# Minibinder design against a viral DUF5824 domain-containing protein

The starting design is a 94-residue minibinder with three helices, and the model finds no convincing way to seat it on the target. That target is a viral DUF5824 domain-containing protein rich in lysine and arginine.

Target sequence: MAVRRKPLSAKTLATLRAKAKKSKLFNLADLKASFRRGQGAFLSAGSRPRIPMNAWAMARVNKLIKRGRSGTFDKDIIRRASKRKRK

Starting design: SKEEYEEILEEILIELDDITEDEFEKRIKGKKLSKKELKKIMKEVAKEAVDKKKKRFKKLAKKYGKDFSIKLKKDVIKAAVIILAIAYGLDEDE

In silico complex, binder last:
């Protein structure tokens, strides 16, 4: 099976790791998944030459973190993160 | 190089995203605004965020030349406005 996406860079991972540490709801796996979805959505919507893909994907991650349980996208990630938080 | 330019652009946009989104929300909170008015505020917020990073653009102008820094500022503002527009459902291809 062909791999469409390369591993996330060390810089991207460090940024996501820092954000996950500050987030009370989302862990690193959640943010990695959201970032990957941002990359996919960017490619599906037709690339925008003036916006780097990873800047777009990181903006999606920031919005997920900011809206938390009130988010309108990544609802499955929000749901699993909510279940994982506290029994 | 082209790859280096894109990397610098990416880094700056990531740095600005929290600032621009927070400031935009503050300015539109509790208001009923047209698409035109929202786009105007997006541009203002993006320009102000770039102004807050003027020391970084000054360093880039010294390293890569003034033309580089000027072009980069314009591209950052354009990209930041597009990111805000999509985040708030004002998605335009222009």

All structures and outcomes here are computed, with no experimental check. Each step mutates the best design so far and is compared with it, and mutations carry forward only where stated.

Step 1. L9A+M42A shortens hydrophobic side chains in binder helices 1 and 2, neither with an established target contact. The predicted effect is negative. The binder still has no reliable placement, and the smaller side chains may weaken its own packing.

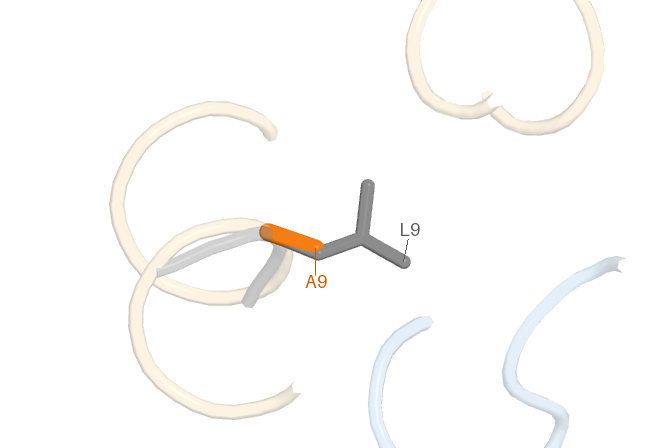
L9A with the old binder laid onto the new pose and no target residue near enough to draw; close-ups show old side chains in gray, new ones in orange and target residues in blue. Throughout, dashed lines are the polar contacts of just the one model drawn; the text counts only contacts that most of the models share.

Step 2. L13Y+E92I puts an aromatic ring in helix 1 and replaces an acid in the C-terminal loop. Neither original residue has a known partner. By the model, this variant is less likely to bind. Its position remains uncertain, so contacts cannot explain the loss.

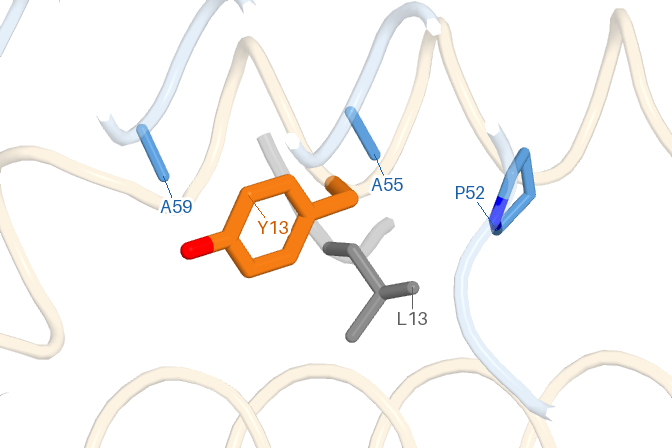
L13Y with target Pro52, Ala55 and Ala59.

Step 3. L13T+A79Y makes a helix 1 residue smaller and more polar and a helix 3 residue much larger, both at sites without defined contacts. The predicted effect is neutral. No dependable interface emerges, and the mutations could be harmless or could offset each other.

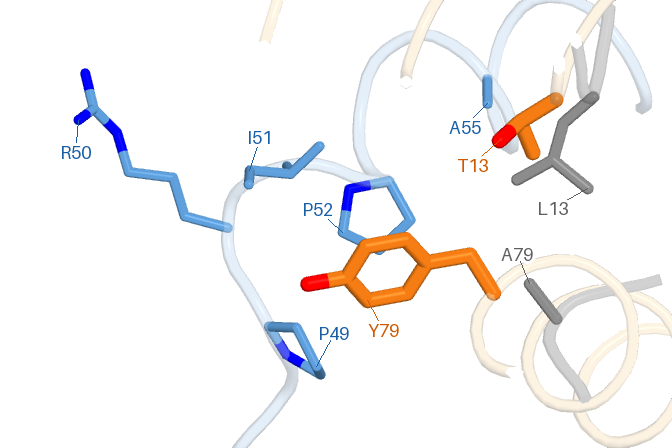
L13T+A79Y with target Arg50, Ile51, Pro52 and Ala55.

Step 4. K47E+K53M removes two helix 2 lysines that have no assigned partners. The model makes binding less likely. Placement is still unresolved, which suggests that extra negative charge alone is not enough for this basic target.

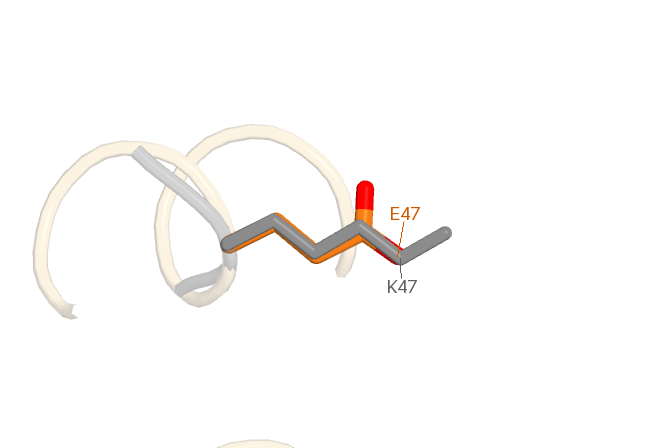
K47E, with no target residue close enough to draw.

Step 5. E10N+E92R replaces acids in helix 1 and the terminal loop, neither with a trustworthy contact. The predicted effect is negative. The binder stays unsettled, though a more positive charge plausibly suits a basic partner poorly.

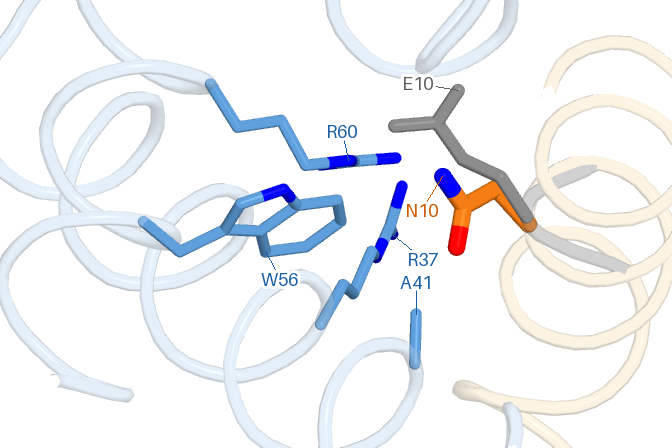
E10N with target Arg37, Ala41, Trp56 and Arg60, the old binder laid onto the new pose.

Step 6. L13A+I82T reduces hydrophobic bulk in helices 1 and 3, where no contacts are established. The result is less likely to bind, by the model. With the arrangement still in doubt, lost nonpolar surface is only a possible cause.

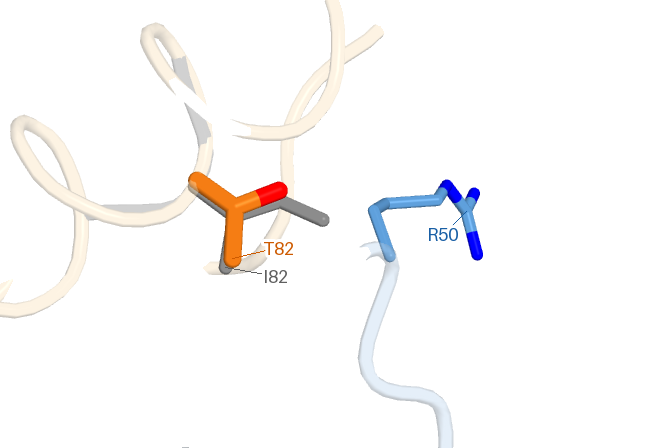
I82T near target Arg50, the old binder laid onto the new pose.

Step 7. K2E+E21I changes two charged helix 1 residues, neither with a defined partner. The predicted effect is strongly positive, and both mutations carry forward into a new best design so far. The binder now has a definite seat, with helices 1 and 3 facing the target. Ile21 rests against target Asn62, while Glu2 makes no lasting contact. Isoleucine may supply a useful packing surface, and glutamate may stabilize the start of the helix, but their contributions cannot be separated.

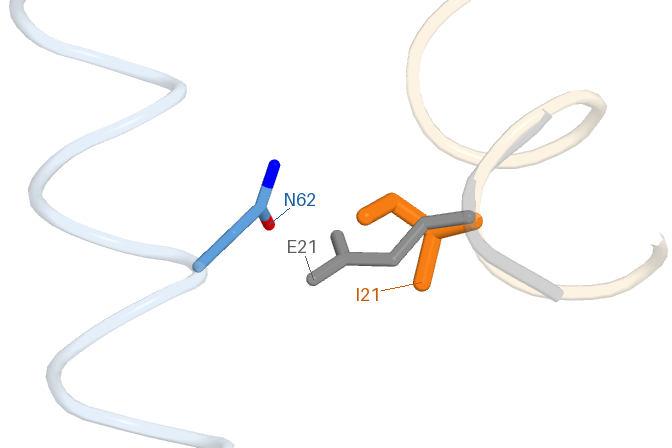
E21I beside target Asn62, the old binder laid onto the new pose.

Step 8. I14G+E15G strips two side chains from helix 1. Ile14 lies against target Lys11 and Met58, and Glu15 forms a salt bridge with that same lysine. By the model, binding becomes far less likely. Neither glycine holds a contact, and binder Glu10 loses its hydrogen bond to the backbone of target Asn54. Adjacent glycines probably loosen the helix as well.

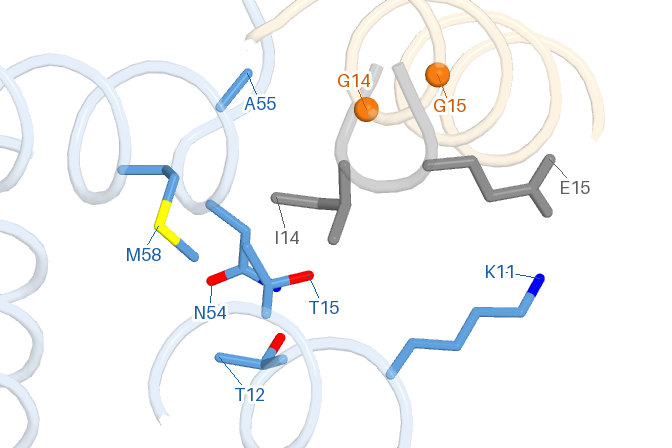
I14G+E15G with target Lys11, Thr15, Asn54 and Met58.

Step 9. E11A+I21D alters helix 1 at Glu11, which pairs with target Lys11, and Ile21, which touches target Asn62. The predicted effect is strongly negative. Ala11 has no steady partner, and Asp21 forms salt bridges with target Lys63 and Lys66. The binder shifts, drawing its Ile14 and Glu15 off target Lys11. The new ion pairs apparently do not make up for the lost ones and their packing.

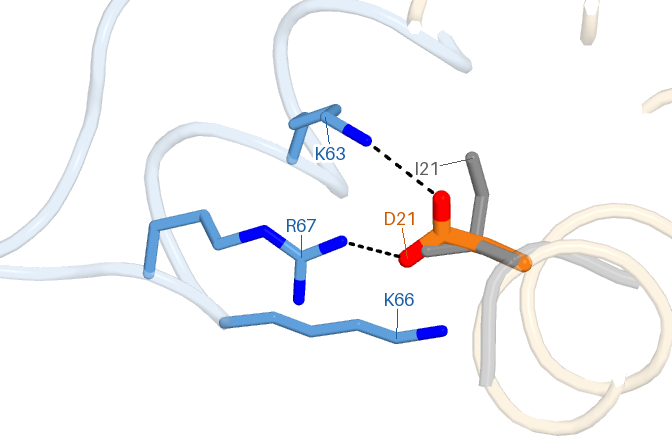
I21D with target Lys63, Lys66 and Arg67, the old binder laid onto the new pose.

Step 10. E6Y+A79F introduces aromatic rings in helices 1 and 3. Glu6 sits against Pro52 and Ala79 against Ile51, both in a target loop. The model finds this design much less likely to bind. Tyr6 only grazes target Arg50 and Pro52, while Phe79 meets target Arg50 and Ile51. The rings may fit this loop poorly, although the contacts show no clear cause.

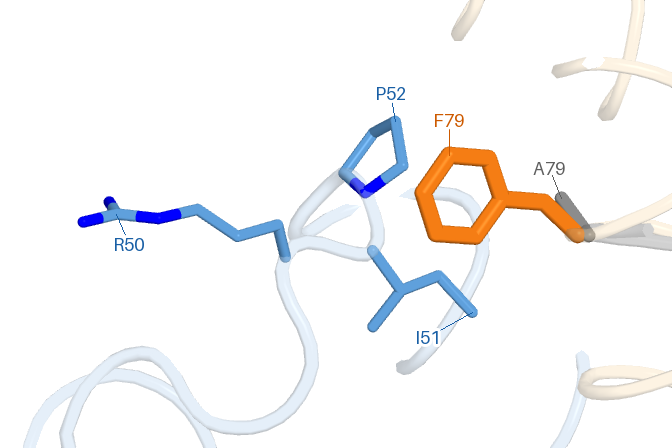
A79F with target Arg50, Ile51 and Pro52.

Step 11. I14D+I86M replaces helix 1 Ile14, which touches target Lys11 and Met58, and helix 3 Ile86, which touches target Ala59. A large negative effect is predicted. Asp14 pairs with target Lys19 and hydrogen-bonds to target Asn62, and Met86 reaches target Trp56 as well as Ala59. The binder moves, and its Glu10 loses both hydrogen bonds to target Asn54. As with glycine, removing the hydrophobic side chain at position 14 may cost an anchor.

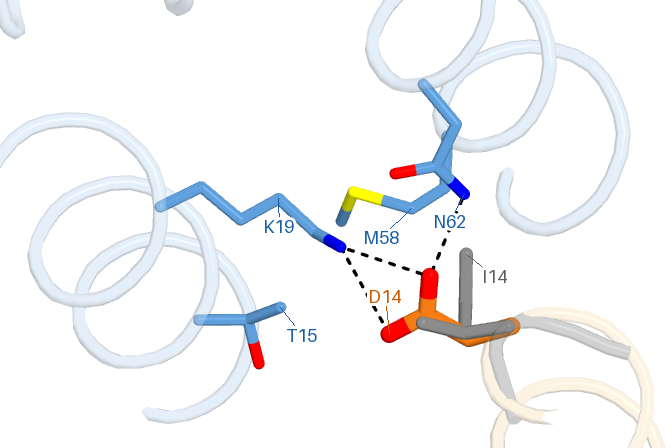
I14D with target Thr15, Lys19, Met58 and Asn62, the old binder laid onto the new pose.

Step 12. E11L+D22G removes two helix 1 acids, which form salt bridges with target Lys11 and Lys22 respectively. Binding is less likely, by the model. Leu11 still leans on the lysine but cannot pair with its charge, and Gly22 loses touch with the target. The missing salt bridges are a likely reason.

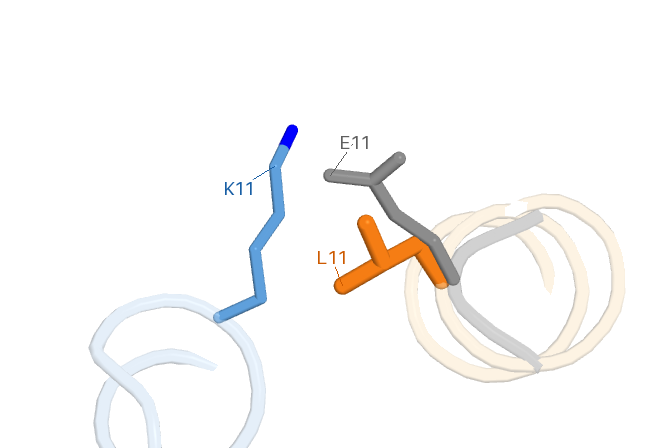
E11L beside target Lys11.

Step 13. D18E+A79I lengthens helix 1 Asp18, which pairs with target Lys19, and enlarges helix 3 Ala79 beside target Ile51. The predicted effect is negligible, so neither mutation is kept. Glu18 bridges target Lys19 and Lys22, and Ile79 stays against target Ile51. Preserving each site's chemistry seems to be tolerated, but the added contacts bring no evident gain.

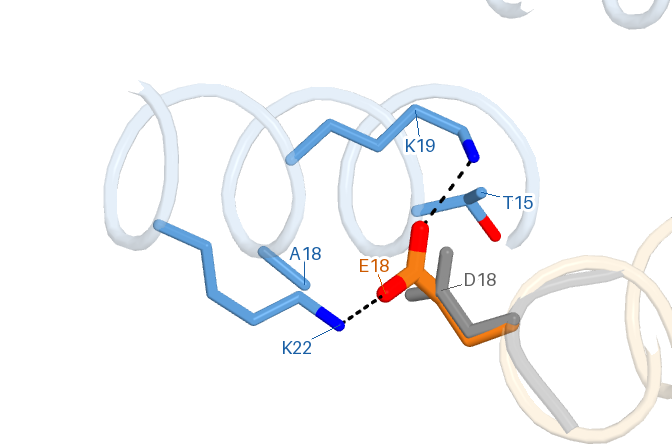
D18E with target Thr15, Ala18, Lys19 and Lys22.

Step 14. L9F+E15Q changes helix 1 at Leu9, which lies on target Pro52, and Glu15, a partner of target Lys11. The variant is far less likely to bind, by the model. Phe9 touches target Arg50 and Pro52, while Gln15 makes no stable contact. The binder shifts, breaking the salt bridge from its Asp17 to target Lys19. Either the added bulk or the lost charge could be responsible.

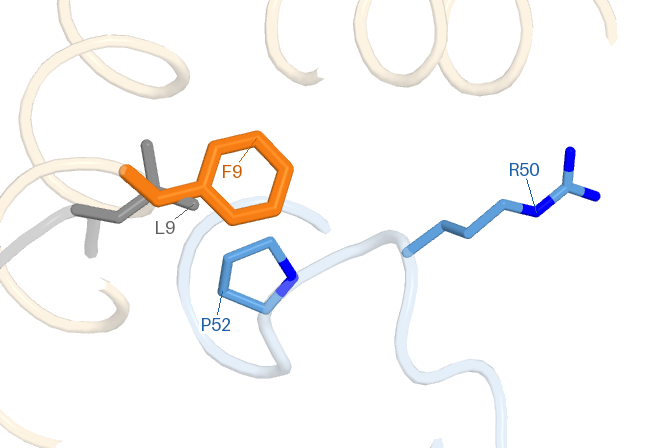
L9F with target Arg50 and Pro52.

Step 15. E6Q+D17A neutralizes two helix 1 acids. Glu6 contacts target Pro52, while Asp17 pairs with target Lys19 and hydrogen-bonds to target Asn62. The predicted effect is sharply negative. Gln6 merely brushes the proline, Ala17 lies against target Ala59, and the binder slides away from target Lys11. The two polar links made by Asp17 may help fix the helix in place.

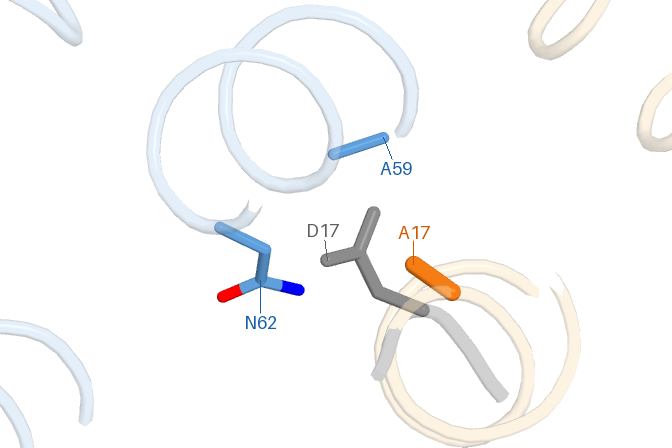
D17A with target Ala59 and Asn62, the old binder laid onto the new pose.

Step 16. E10L+D17S replaces that same aspartate along with Glu10 in helix 1. Glu10 touches target Pro52 and hydrogen-bonds to both the backbone and side chain of target Asn54. The model makes binding much less likely. The binder adopts a different orientation, with Leu10 against target Asn54 and Ala55, and Ser17 just reaching target Ala59. Leucine's side chain cannot hydrogen-bond and serine cannot form a salt bridge, which probably leaves helix 1 poorly anchored.

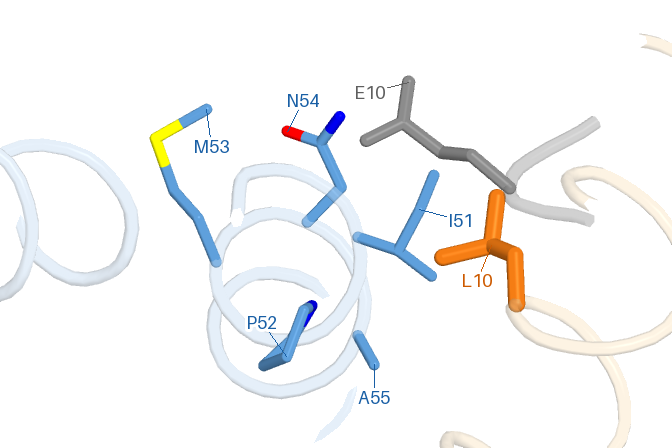
E10L with target Ile51, Pro52, Asn54 and Ala55.

Step 17. E6V+I83L changes helix 1 Glu6, beside target Pro52, and helix 3 Ile83, beside target Ala59. The predicted effect is positive, and both mutations join the best design so far. Val6 keeps the proline contact, and Leu83 spans target Ile51, Ala55 and Ala59, while binder Ala79 lets go of target Ile51. Compact, nonpolar valine may suit the proline better than tyrosine or glutamine, and leucine may fit the hydrophobic patch more fully. Neither is tested alone.

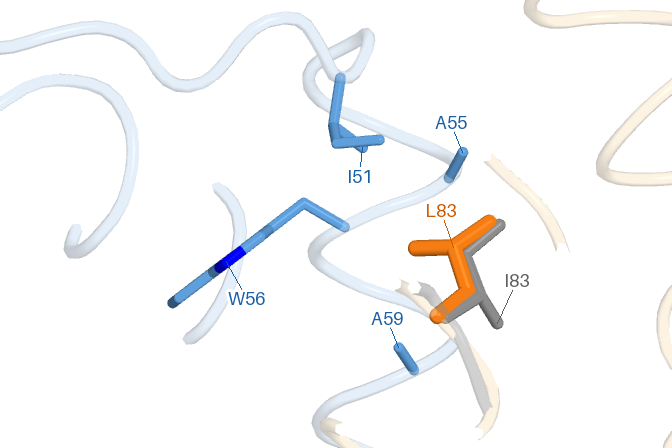
I83L with target Ile51, Ala55, Trp56 and Ala59.

Step 18. A87I+Y88K alters helix 3, where Ala87 meets target Asn62 and Tyr88 lies along target Lys66. By the model, the design is much less likely to bind. Ile87 touches target Ala59, Asn62 and Lys63, but Lys88 finds no partner, and binder Ile14 leaves target Lys11 and Met58. Extra bulk may pry at the interface, and the new positive charge may be repelled by the nearby target lysines.

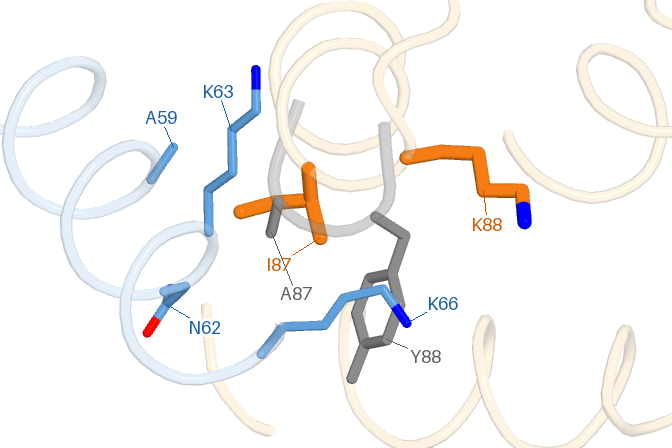
A87I+Y88K with target Ala59, Asn62, Lys63 and Lys66.

The best design overall comes from step 17 and carries K2E+E6V+E21I+I83L. It has a confidently modelled interface and is predicted to be far more likely to bind than the start.

Final design: SEEEYVEILEEILIELDDITIDEFEKRIKGKKLSKKELKKIMKEVAKEAVDKKKKRFKKLAKKYGKDFSIKLKKDVIKAAVILLAIAYGLDEDE

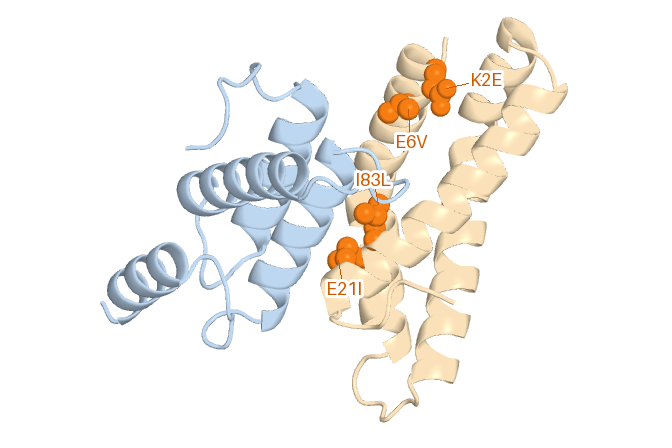
The final complex, with the target in pale blue, the binder in pale orange and side chains that differ from the start as orange spheres.

The predictions favor a hydrophobic center bordered by acids, though paired mutations leave each position's share uncertain. Binder Val6, Leu9 and Leu13 gather around target Pro52, while binder Ile82, Leu83 and Ile86 cover the patch formed by target Ile51, Ala55 and Ala59. Binder Ile14 supplies aliphatic packing against target Lys11 and Met58, as Ile21 does against target Asn62. A small side chain at binder position 87 and tyrosine at 88 complete that edge.

Along helix 1, the model favors keeping binder Glu10 for its hydrogen bonds to target Asn54, and Asp17 for its links to target Lys19 and Asn62. Binder Glu11 and Glu15 pair with target Lys11, either acid at position 18 with target Lys19, Asp22 with target Lys22, and Glu25 with target Lys66.

The predictions argue against neutralizing the acids at binder positions 10, 11, 15 and 17, putting glycine in helix 1, placing aromatic rings at 6 or 9, or combining bulk at 87 with lysine at 88. They also disfavor trading Ile14 or Ile21 for aspartate, even when new salt bridges result.